# Edits to a helical minibinder against an AT-hook motif nuclear-localized protein

The binder covered a surface made mostly of strands, where exposed backbone and hydrophobic side chains lay among scattered charges. The target was an AT-hook motif nuclear-localized protein from Trifolieae, possibly a single domain of it, and the binder was a three-helix design of 74 residues.

Target: MLEATSTYALIFVADECIAETDGGNMTPYMLIVNPREDVVRKLFAFMEKVPQENVCILSACGTVSSLTLCEPDVSNGFSRHEGHFDILSLSGPCTITGGAAGGSQRKIGMLSVSLAQPDGKVFGGRVDNLLIAATTVKVRIFF

Starting binder: SKKVKLTKKQKKMLRKIRKVFDDETKEHLKKRKKVLNKMLKEKSKDYGSKEAYKHLKKSIKKKVKIFDLIDQLN

A model of the two together, with the target as the first chain:
């Protein structure tokens, strides 16, 4: 059943973002983030302009200089990272959490990143609230 | 190479993905493969987060499959 295998492969690749849809009405978009701009803030601004409650990140390319990652061992804790890091992967689905009913501040949720340091070491995790572009970052979105 | 049978919905979705999966995305995939191969060749355990490397491997595998399917559209 090659058709079933192909469908499963697309769903599997899209499990991060689009598994619950057949993709027929999804719109491709490239979000351009200029140097010194915050990828998180640009994603947030984009998501406020569209009717969808979440977006699927297909890929991202570029480098970042500053970010915060959620700490797994500390509730509401985060770690700050400064440097020059190549984006290896950026994934969603990302949503807006909080707001009028849940709190005073809305933020991006469910955004994960993998980064390479100049020495080749790889690190990452769930992005907290900051991801500053060092070079132009192109984020490819399906919404 | 053998083609996978794709439905009309799958072809429509792949054509939409192709619009944003450009040559820069292909070059980025090559760079990611180099990072993974360096880890495998040097056999060092201190290449950073084990979870980040697992995520990288999964992401590479998915992107290779997407590009293979996009090539099938031609």
């Amino acid at each position: 059943m090659l058709e079933a295998t192909s469908t499963y492969a697309l769903i599997f690749v899209a499990d991060e973002c689009i598994a619950e849809t057949d993709g027929g009405n999804m719109t491709p978009y490239m979000l351009i983030v200029n140097p010194r701009e915050d990828v998180v803030r640009k994603l947030f601004a984009f998501m406020e302009k569209v009717p969808q409650e979440n977006v699927c990140i297909l890929s991202a390319c570029g480098t970042v200089s500053s970010l915060t990652l959620c700490e797994p061992d500390v509730s509401n804790g985060f770690s700050r990272h400064e440097g020059h890091f190549d984006i290896l992967s950026l994934s969603g689905p990302c949503t807006i959490t909080g707001g009028a009913a849940g709190g005073s501040q809305r933020k991006i949720g469910m955004l994960s990143v993998s980064l390479a340091q100049p020495d080749g070491k790889v690190f990452g995790g769930r992005v907290d609230n900051l991801l500053i572009a060092a070079t132009t970052v192109k984020v490819r979105i399906f919404f | 190479s053998k083609k996978v049978k794709l439905t009309k919905k799958q072809k429509k979705m792949l054509r939409k993905i192709r619009k944003v999966f450009d040559d820069e995305t292909k070059e980025h995939l090559k760079k990611r493969k180099k990072v993974l191969n360096k880890m495998l060749k040097e056999k060092s355990k201190d290449y950073g987060s084990k979870e980040a490397y697992k995520h990288l491997k999964k992401s590479i595998k998915k992107k290779v499959k997407i590009f293979d399917l996009i090539d099938q559209l031609n």

All structures and effects here were computed, and none was confirmed by experiment. Each mutant was compared with the reference, the best design up to that point. Edited residues always belong to the binder, and the partners they touch belong to the target.

## Mutant 1

Phenylalanine went in place of both Leu6, a loop residue grazing Ser6, and Lys19, which lay against Pro28. Aspartate went in place of Glu24, whose side chain bridged Lys138 and Arg140 from helix 2. Computed binding went down sharply, and no reliable complex emerged. Aspartate keeps the charge but may have been too short for both partners.

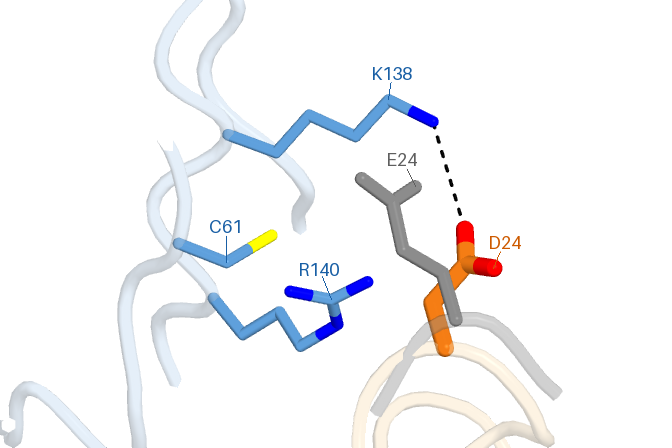
Aspartate in place of Glu24 near Lys138 and Arg140, with the old side chain gray, the new one orange and target residues blue. These views use one predicted model apiece and draw its polar contacts as dashes; the text goes by what most predictions agree on, which may be fewer bonds.

## Mutant 2

This mutant had isoleucine in place of Lys16, alanine in place of Val20 and methionine in place of Phe21. Lys16 had hydrogen-bonded to the Gly24 and Met26 backbone, Val20 had touched Pro28 and Arg140, and Phe21 had covered Leu58. It scored far below the reference, with no dependable placement. Isoleucine's side chain cannot hydrogen-bond, and alanine probably left Pro28 less covered.

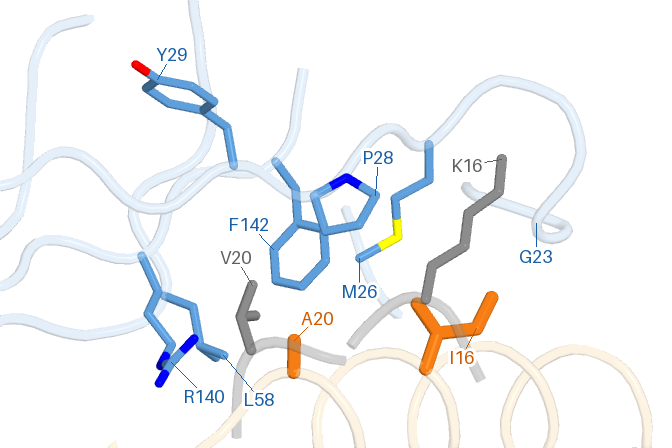
Isoleucine in place of Lys16 and alanine in place of Val20, near Met26, Pro28 and Arg140.

## Mutant 3

The edits were glutamate in place of Lys9, leucine in place of Phe21 and valine in place of Ile66. The originals had paired with Asp22, covered Leu58 and touched Val13, respectively. Predicted binding was greatly reduced, and the binder's position became uncertain. Repulsion from Asp22 or losing the aromatic ring could have contributed.

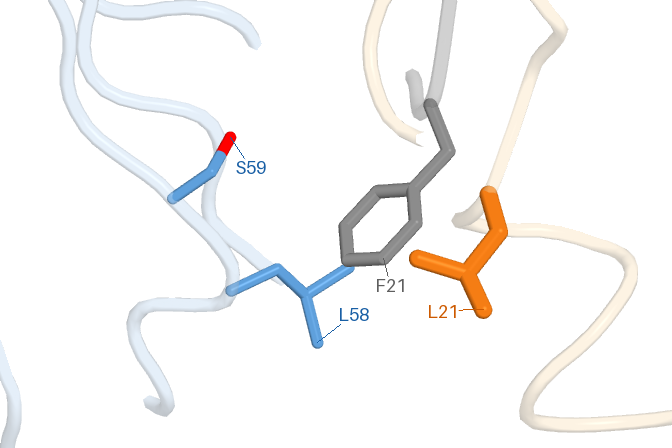
Leucine in place of Phe21, near Leu58 and Ser59.

## Mutant 4

Valine went in place of Lys5 and glutamate in place of Lys12, both marginal to the interface, with asparagine in place of Asp46, the salt-bridge partner of Lys121. A much weaker binder was expected, and no credible arrangement was found. The lost ion pair was one candidate, though all three edits altered charge.

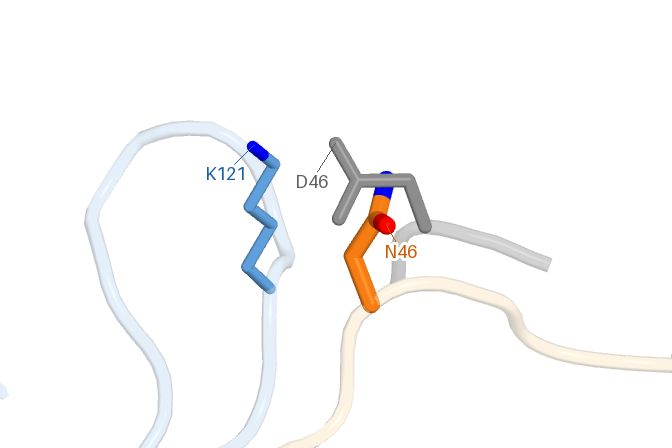
Asparagine in place of Asp46 near Lys121, laid onto the reference pose.

## Mutant 5

This one carried lysine in place of Leu6, asparagine in place of Glu24, arginine in place of Lys58 and leucine in place of Ile66. Leu6 and Lys58 had only brushed the target, while Glu24 held its salt bridges and Ile66 met Val13. Computed binding went far down, leaving no trustworthy complex. Neutral asparagine presumably could not satisfy Lys138 and Arg140.

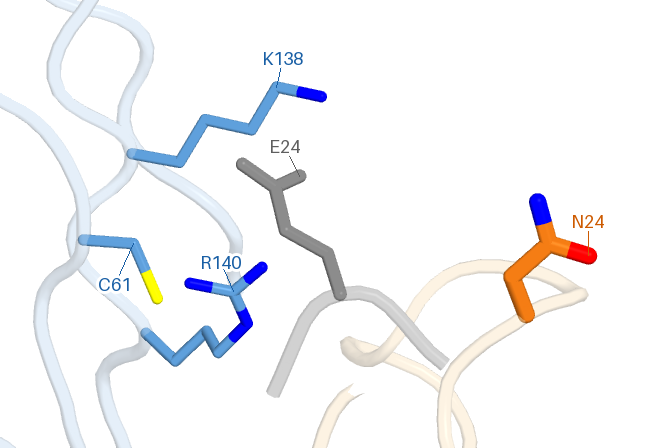
Asparagine in place of Glu24 near Lys138 and Arg140, laid onto the reference pose.

## Mutant 6

Serine went in place of Lys16, tryptophan in place of Glu24 and phenylalanine in place of Asp46, residues that had bonded to the Gly24 and Met26 backbone, the Lys138 and Arg140 pair, and Lys121, respectively. The mutant scored far below the reference and could not be placed reliably. Removing so many charged anchors was the likely cause.

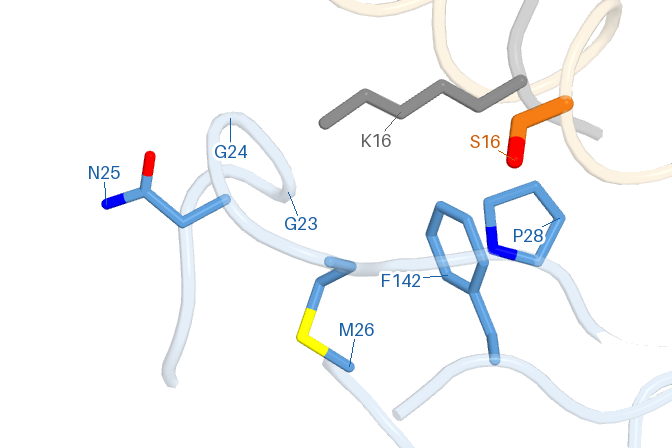
Serine in place of Lys16 near Gly24, Met26 and Pro28, laid onto the reference pose.

## Mutant 7

The edits were serine in place of Lys9, glutamine in place of Arg32 and methionine in place of Glu51. Lys9 had paired with Asp22, Arg32 had leaned on Leu88 and bonded to its backbone, and Glu51 had no lasting partner. Predicted binding was improved, and this became the reference.

Gln32 kept the backbone bond, Ser9 gave up the salt bridge, and Met51 lightly touched Ser114, Gly124 and Gly125. The binder's Tyr47 also gained contact with Pro72. Methionine may have suited that uncharged patch better than glutamate, but no edit was isolated.

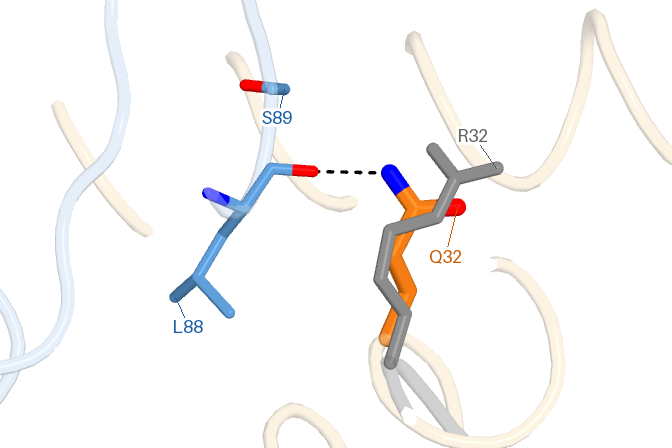
Glutamine in place of Arg32, near Leu88 and Ser89.

## Mutant 8

Asparagine went in place of Lys5, which had no stable partner, and of Lys63, which rested on Ser59. Arginine went in place of Lys38, faintly touching Asp119, and leucine in place of Lys62, which had engaged Ala14, Glu16 and the Ile57 backbone. Computed binding went up, so all four edits were carried forward.

Leu62 settled against Phe12 and Leu58, while Arg38 and Asn63 hydrogen-bonded to the backbone of Gly120 and Leu58, respectively. Asn5 stayed free. Hydrophobic burial and new backbone bonds plausibly outweighed the lost salt bridge.

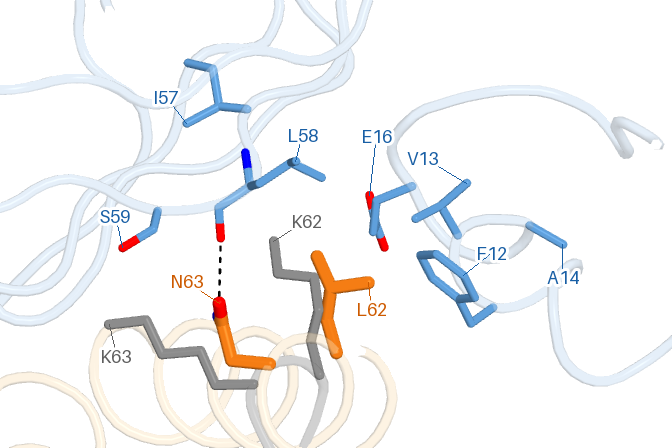
Leucine in place of Lys62 and asparagine in place of Lys63, near Phe12, Glu16 and Leu58.

## Mutant 9

Methionine went in place of Lys16, now lying on Pro28, and tyrosine in place of both Thr25, hydrogen-bonded to Arg140, and Lys58, now paired with Glu16. This was expected to be a weaker binder. Met16 kept Pro28 and Tyr25 touched Ser59 and Arg140, but the hydrogen bond and salt bridge disappeared, which probably explained the decline.

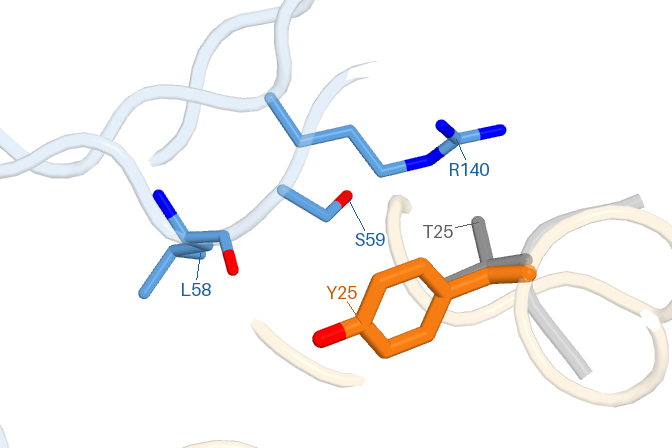
Tyrosine in place of Thr25, near Ser59 and Arg140.

## Mutant 10

This mutant had aspartate in place of Gln10, tyrosine in place of Phe21 and threonine in place of His55, previously against Leu10, Leu58 and Ser112, respectively. Predicted binding was essentially unchanged, and the reference stayed. Asp10 added a bond to the Thr7 backbone, and Tyr21 still covered Leu58. Thr55 traded a hydrogen bond for broader contact around Ser112, so gains and losses apparently balanced.

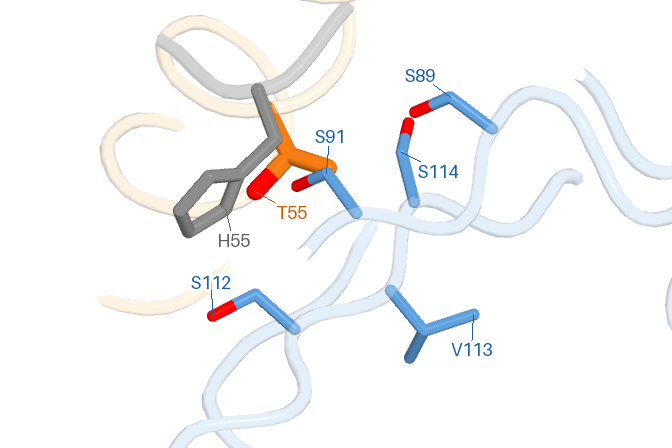
Threonine in place of His55, near Ser89, Ser112 and Ser114.

## Mutant 11

Helix 3 received histidine in place of Tyr47, alanine in place of Met51, proline in place of Leu56 and glutamate in place of Lys58. Their partners had been Pro72, Gly125, Leu88 and Glu16, in that order. Computed binding went down steeply. The binder shifted, and only Pro56 kept its partner. Proline likely strained the helix, and Glu58 could not pair with acidic Glu16.

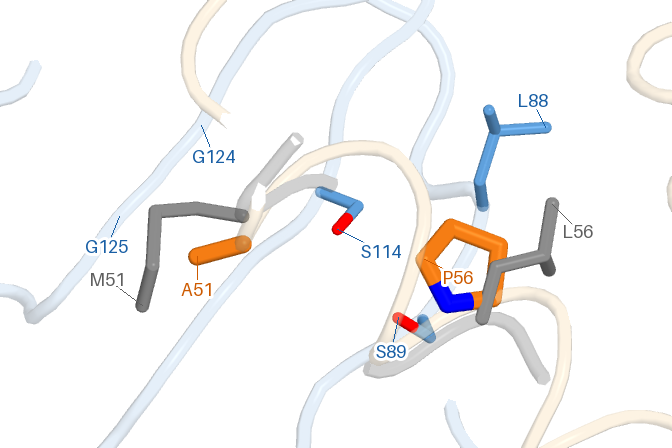
Proline in place of Leu56 and alanine in place of Met51, near Leu88, Ser114 and Gly125.

## Mutant 12

Tyrosine went in place of Leu56, histidine in place of Lys58, phenylalanine in place of Leu62 and tryptophan in place of Leu69. The originals had touched, respectively, Leu88, Glu16, the Phe12 and Leu58 pair, and, faintly, Leu10. The result scored far below the reference. Tyr56 kept Leu88, Phe62 exchanged Phe12 for Ile11, and His58 and Trp69 found no partners. The added bulk may have forced the accompanying shift in pose.

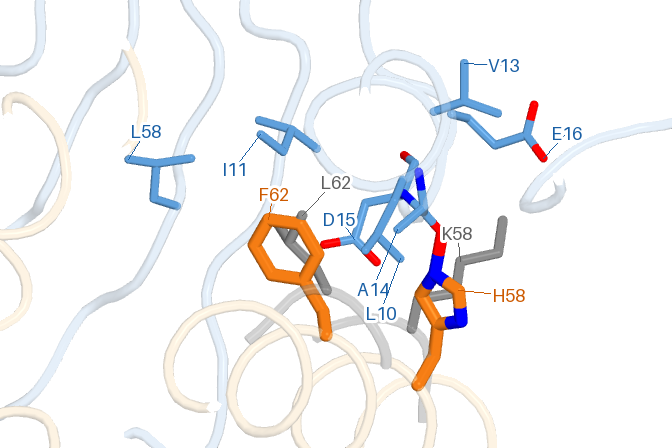
Phenylalanine in place of Leu62 and histidine in place of Lys58, near Ile11, Glu16 and Leu58.

## Mutant 13

The edits were leucine in place of Asp46, arginine in place of Lys65, and threonine in place of both Asn63 and Ile66. Asn63 had bonded to the Leu58 backbone, and the others made little or no contact. Predicted binding was reduced. Arg65 paired with Asp15 and Leu46 made a backbone bond to Val122, but Thr63 lost contact. The binder also shifted, breaking its Glu24 bridge to Arg140, and these losses seemingly outweighed the gains.

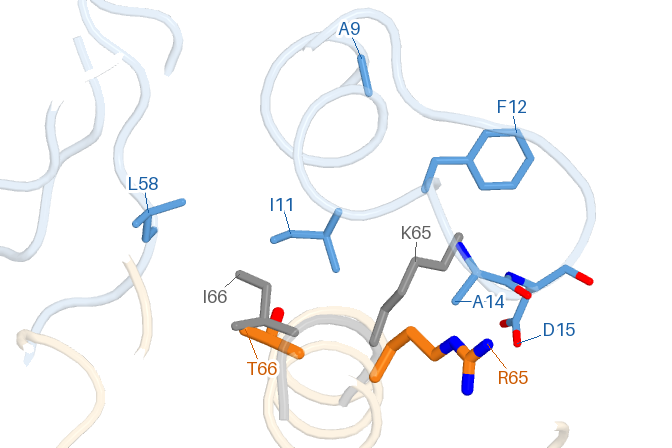
Arginine in place of Lys65 and threonine in place of Ile66, near Ile11, Ala14 and Asp15.

## Mutant 14

Glutamine went in place of Ile17, against Pro28 and Phe142, and of salt-bridging Glu24. Valine went in place of Arg38, bonded to Gly120, and lysine in place of Ala52, nestled among Ser114, Val122 and Phe123. A far weaker binder was expected, with no convincing complex. Lysine probably overfilled alanine's space, though each edit threatened a contact.

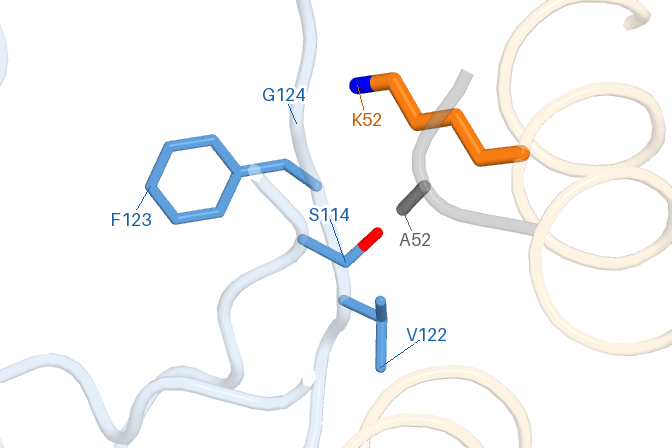
Lysine in place of Ala52 near Ser114, Val122 and Phe123, laid onto the reference pose.

## Mutant 15

This one carried asparagine in place of Lys31, isoleucine in place of Tyr47, threonine in place of Gly48 and histidine in place of Ser59. These had paired with Asp86, lain on Pro72, backbone-bonded to Gly124 and grazed Ser89, respectively. Computed binding went down. Thr48 added contact with Phe123 and His59 bonded to the Leu58 backbone, which apparently did not repay the lost salt bridge and loosened Pro72 contact.

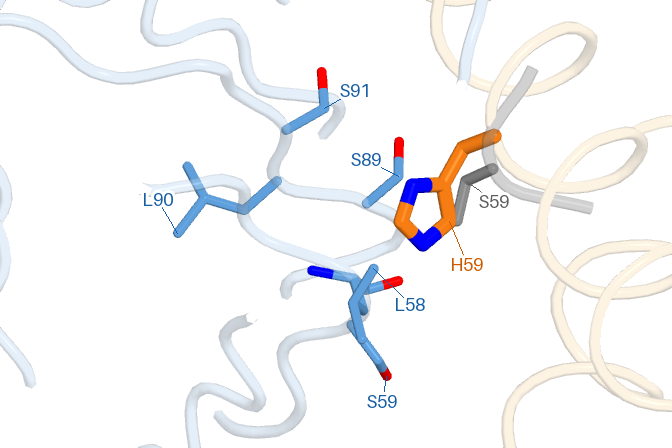
Histidine in place of Ser59, near Leu58 and Ser89.

## Mutant 16

Methionine went in place of Ile17, on Pro28 and Phe142, and alanine in place of Leu56, on Leu88. Serine went in place of Lys65 and tyrosine in place of Ile66, both largely unengaged. The mutant scored level with the reference and was not adopted. Met17 and Ala56 kept their partners, and Met17 and Tyr66 reached Phe12. Losses elsewhere, including the binder's Met13 contact with Phe142, may have cancelled the gains.

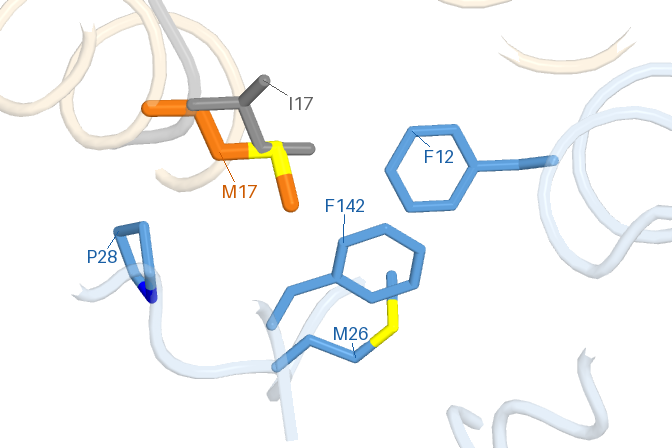
Methionine in place of Ile17, near Phe12, Pro28 and Phe142.

## Mutant 17

The edits were alanine in place of the unengaged Val4, arginine in place of Met51, on Gly125, and lysine in place of Leu56, on Leu88. Predicted binding was strongly reduced, and no reliable pose remained. Positive charges probably suited these uncharged contacts poorly.

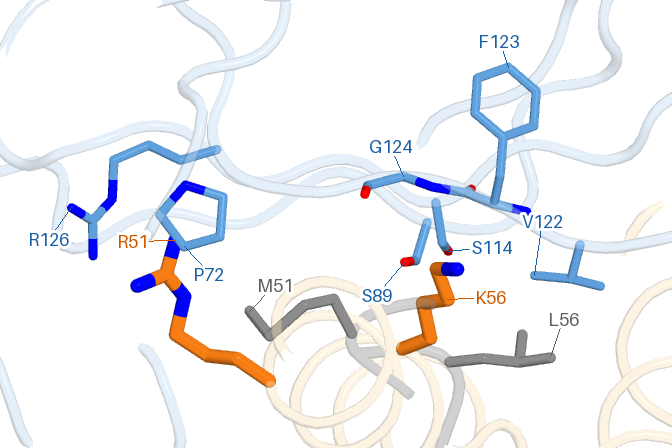
Lysine in place of Leu56 and arginine in place of Met51 near Ser114, Phe123 and Arg126, laid onto the reference pose.

## What the predictions favored

The best design was mutant 8, which included the edits of mutant 7. Its interface was confidently modelled, and its predicted binding was far above the starting binder's.

Final binder: SKKVNLTKSQKKMLRKIRKVFDDETKEHLKKQKKVLNRMLKEKSKDYGSKMAYKHLKKSIKLNVKIFDLIDQLN

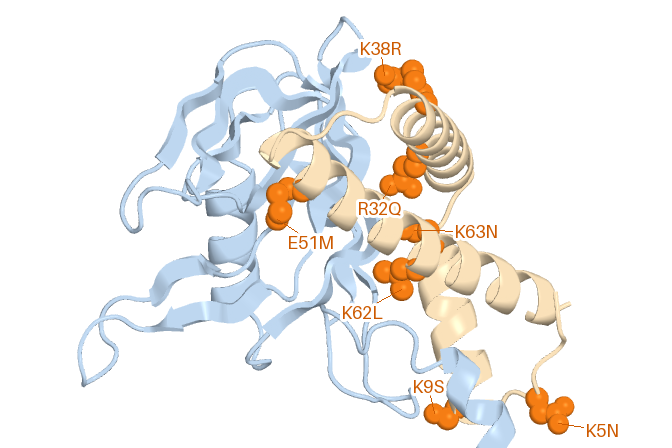
The final complex, with the target pale blue, the binder pale orange and the changed side chains as orange spheres.

Because edits always came in groups, single-position preferences remained inferences. The predictions favored hydrophobic binder residues at 13, 17 and 20 over the target's Pro28 and Phe142 patch, an aromatic ring at 21, and leucine at 62 against the target's Phe12 and Leu58. Binder position 52 appeared to need a small side chain, 51 suited methionine, and 56 accepted leucine or alanine.

Among polar residues, they favored the binder's Glu24 facing the target's Lys138 and Arg140, supported by Asp22 and Thr25, and lysines at 31 and 58 opposite the target's Asp86 and Glu16. The binder's His28, Gln32, Arg38 and Asn63 supplied hydrogen bonds to exposed target backbone. The changes to avoid, on these predictions, were replacing Glu24 or Lys58, putting proline, tyrosine or lysine at 56, and placing charges at 51 or 52.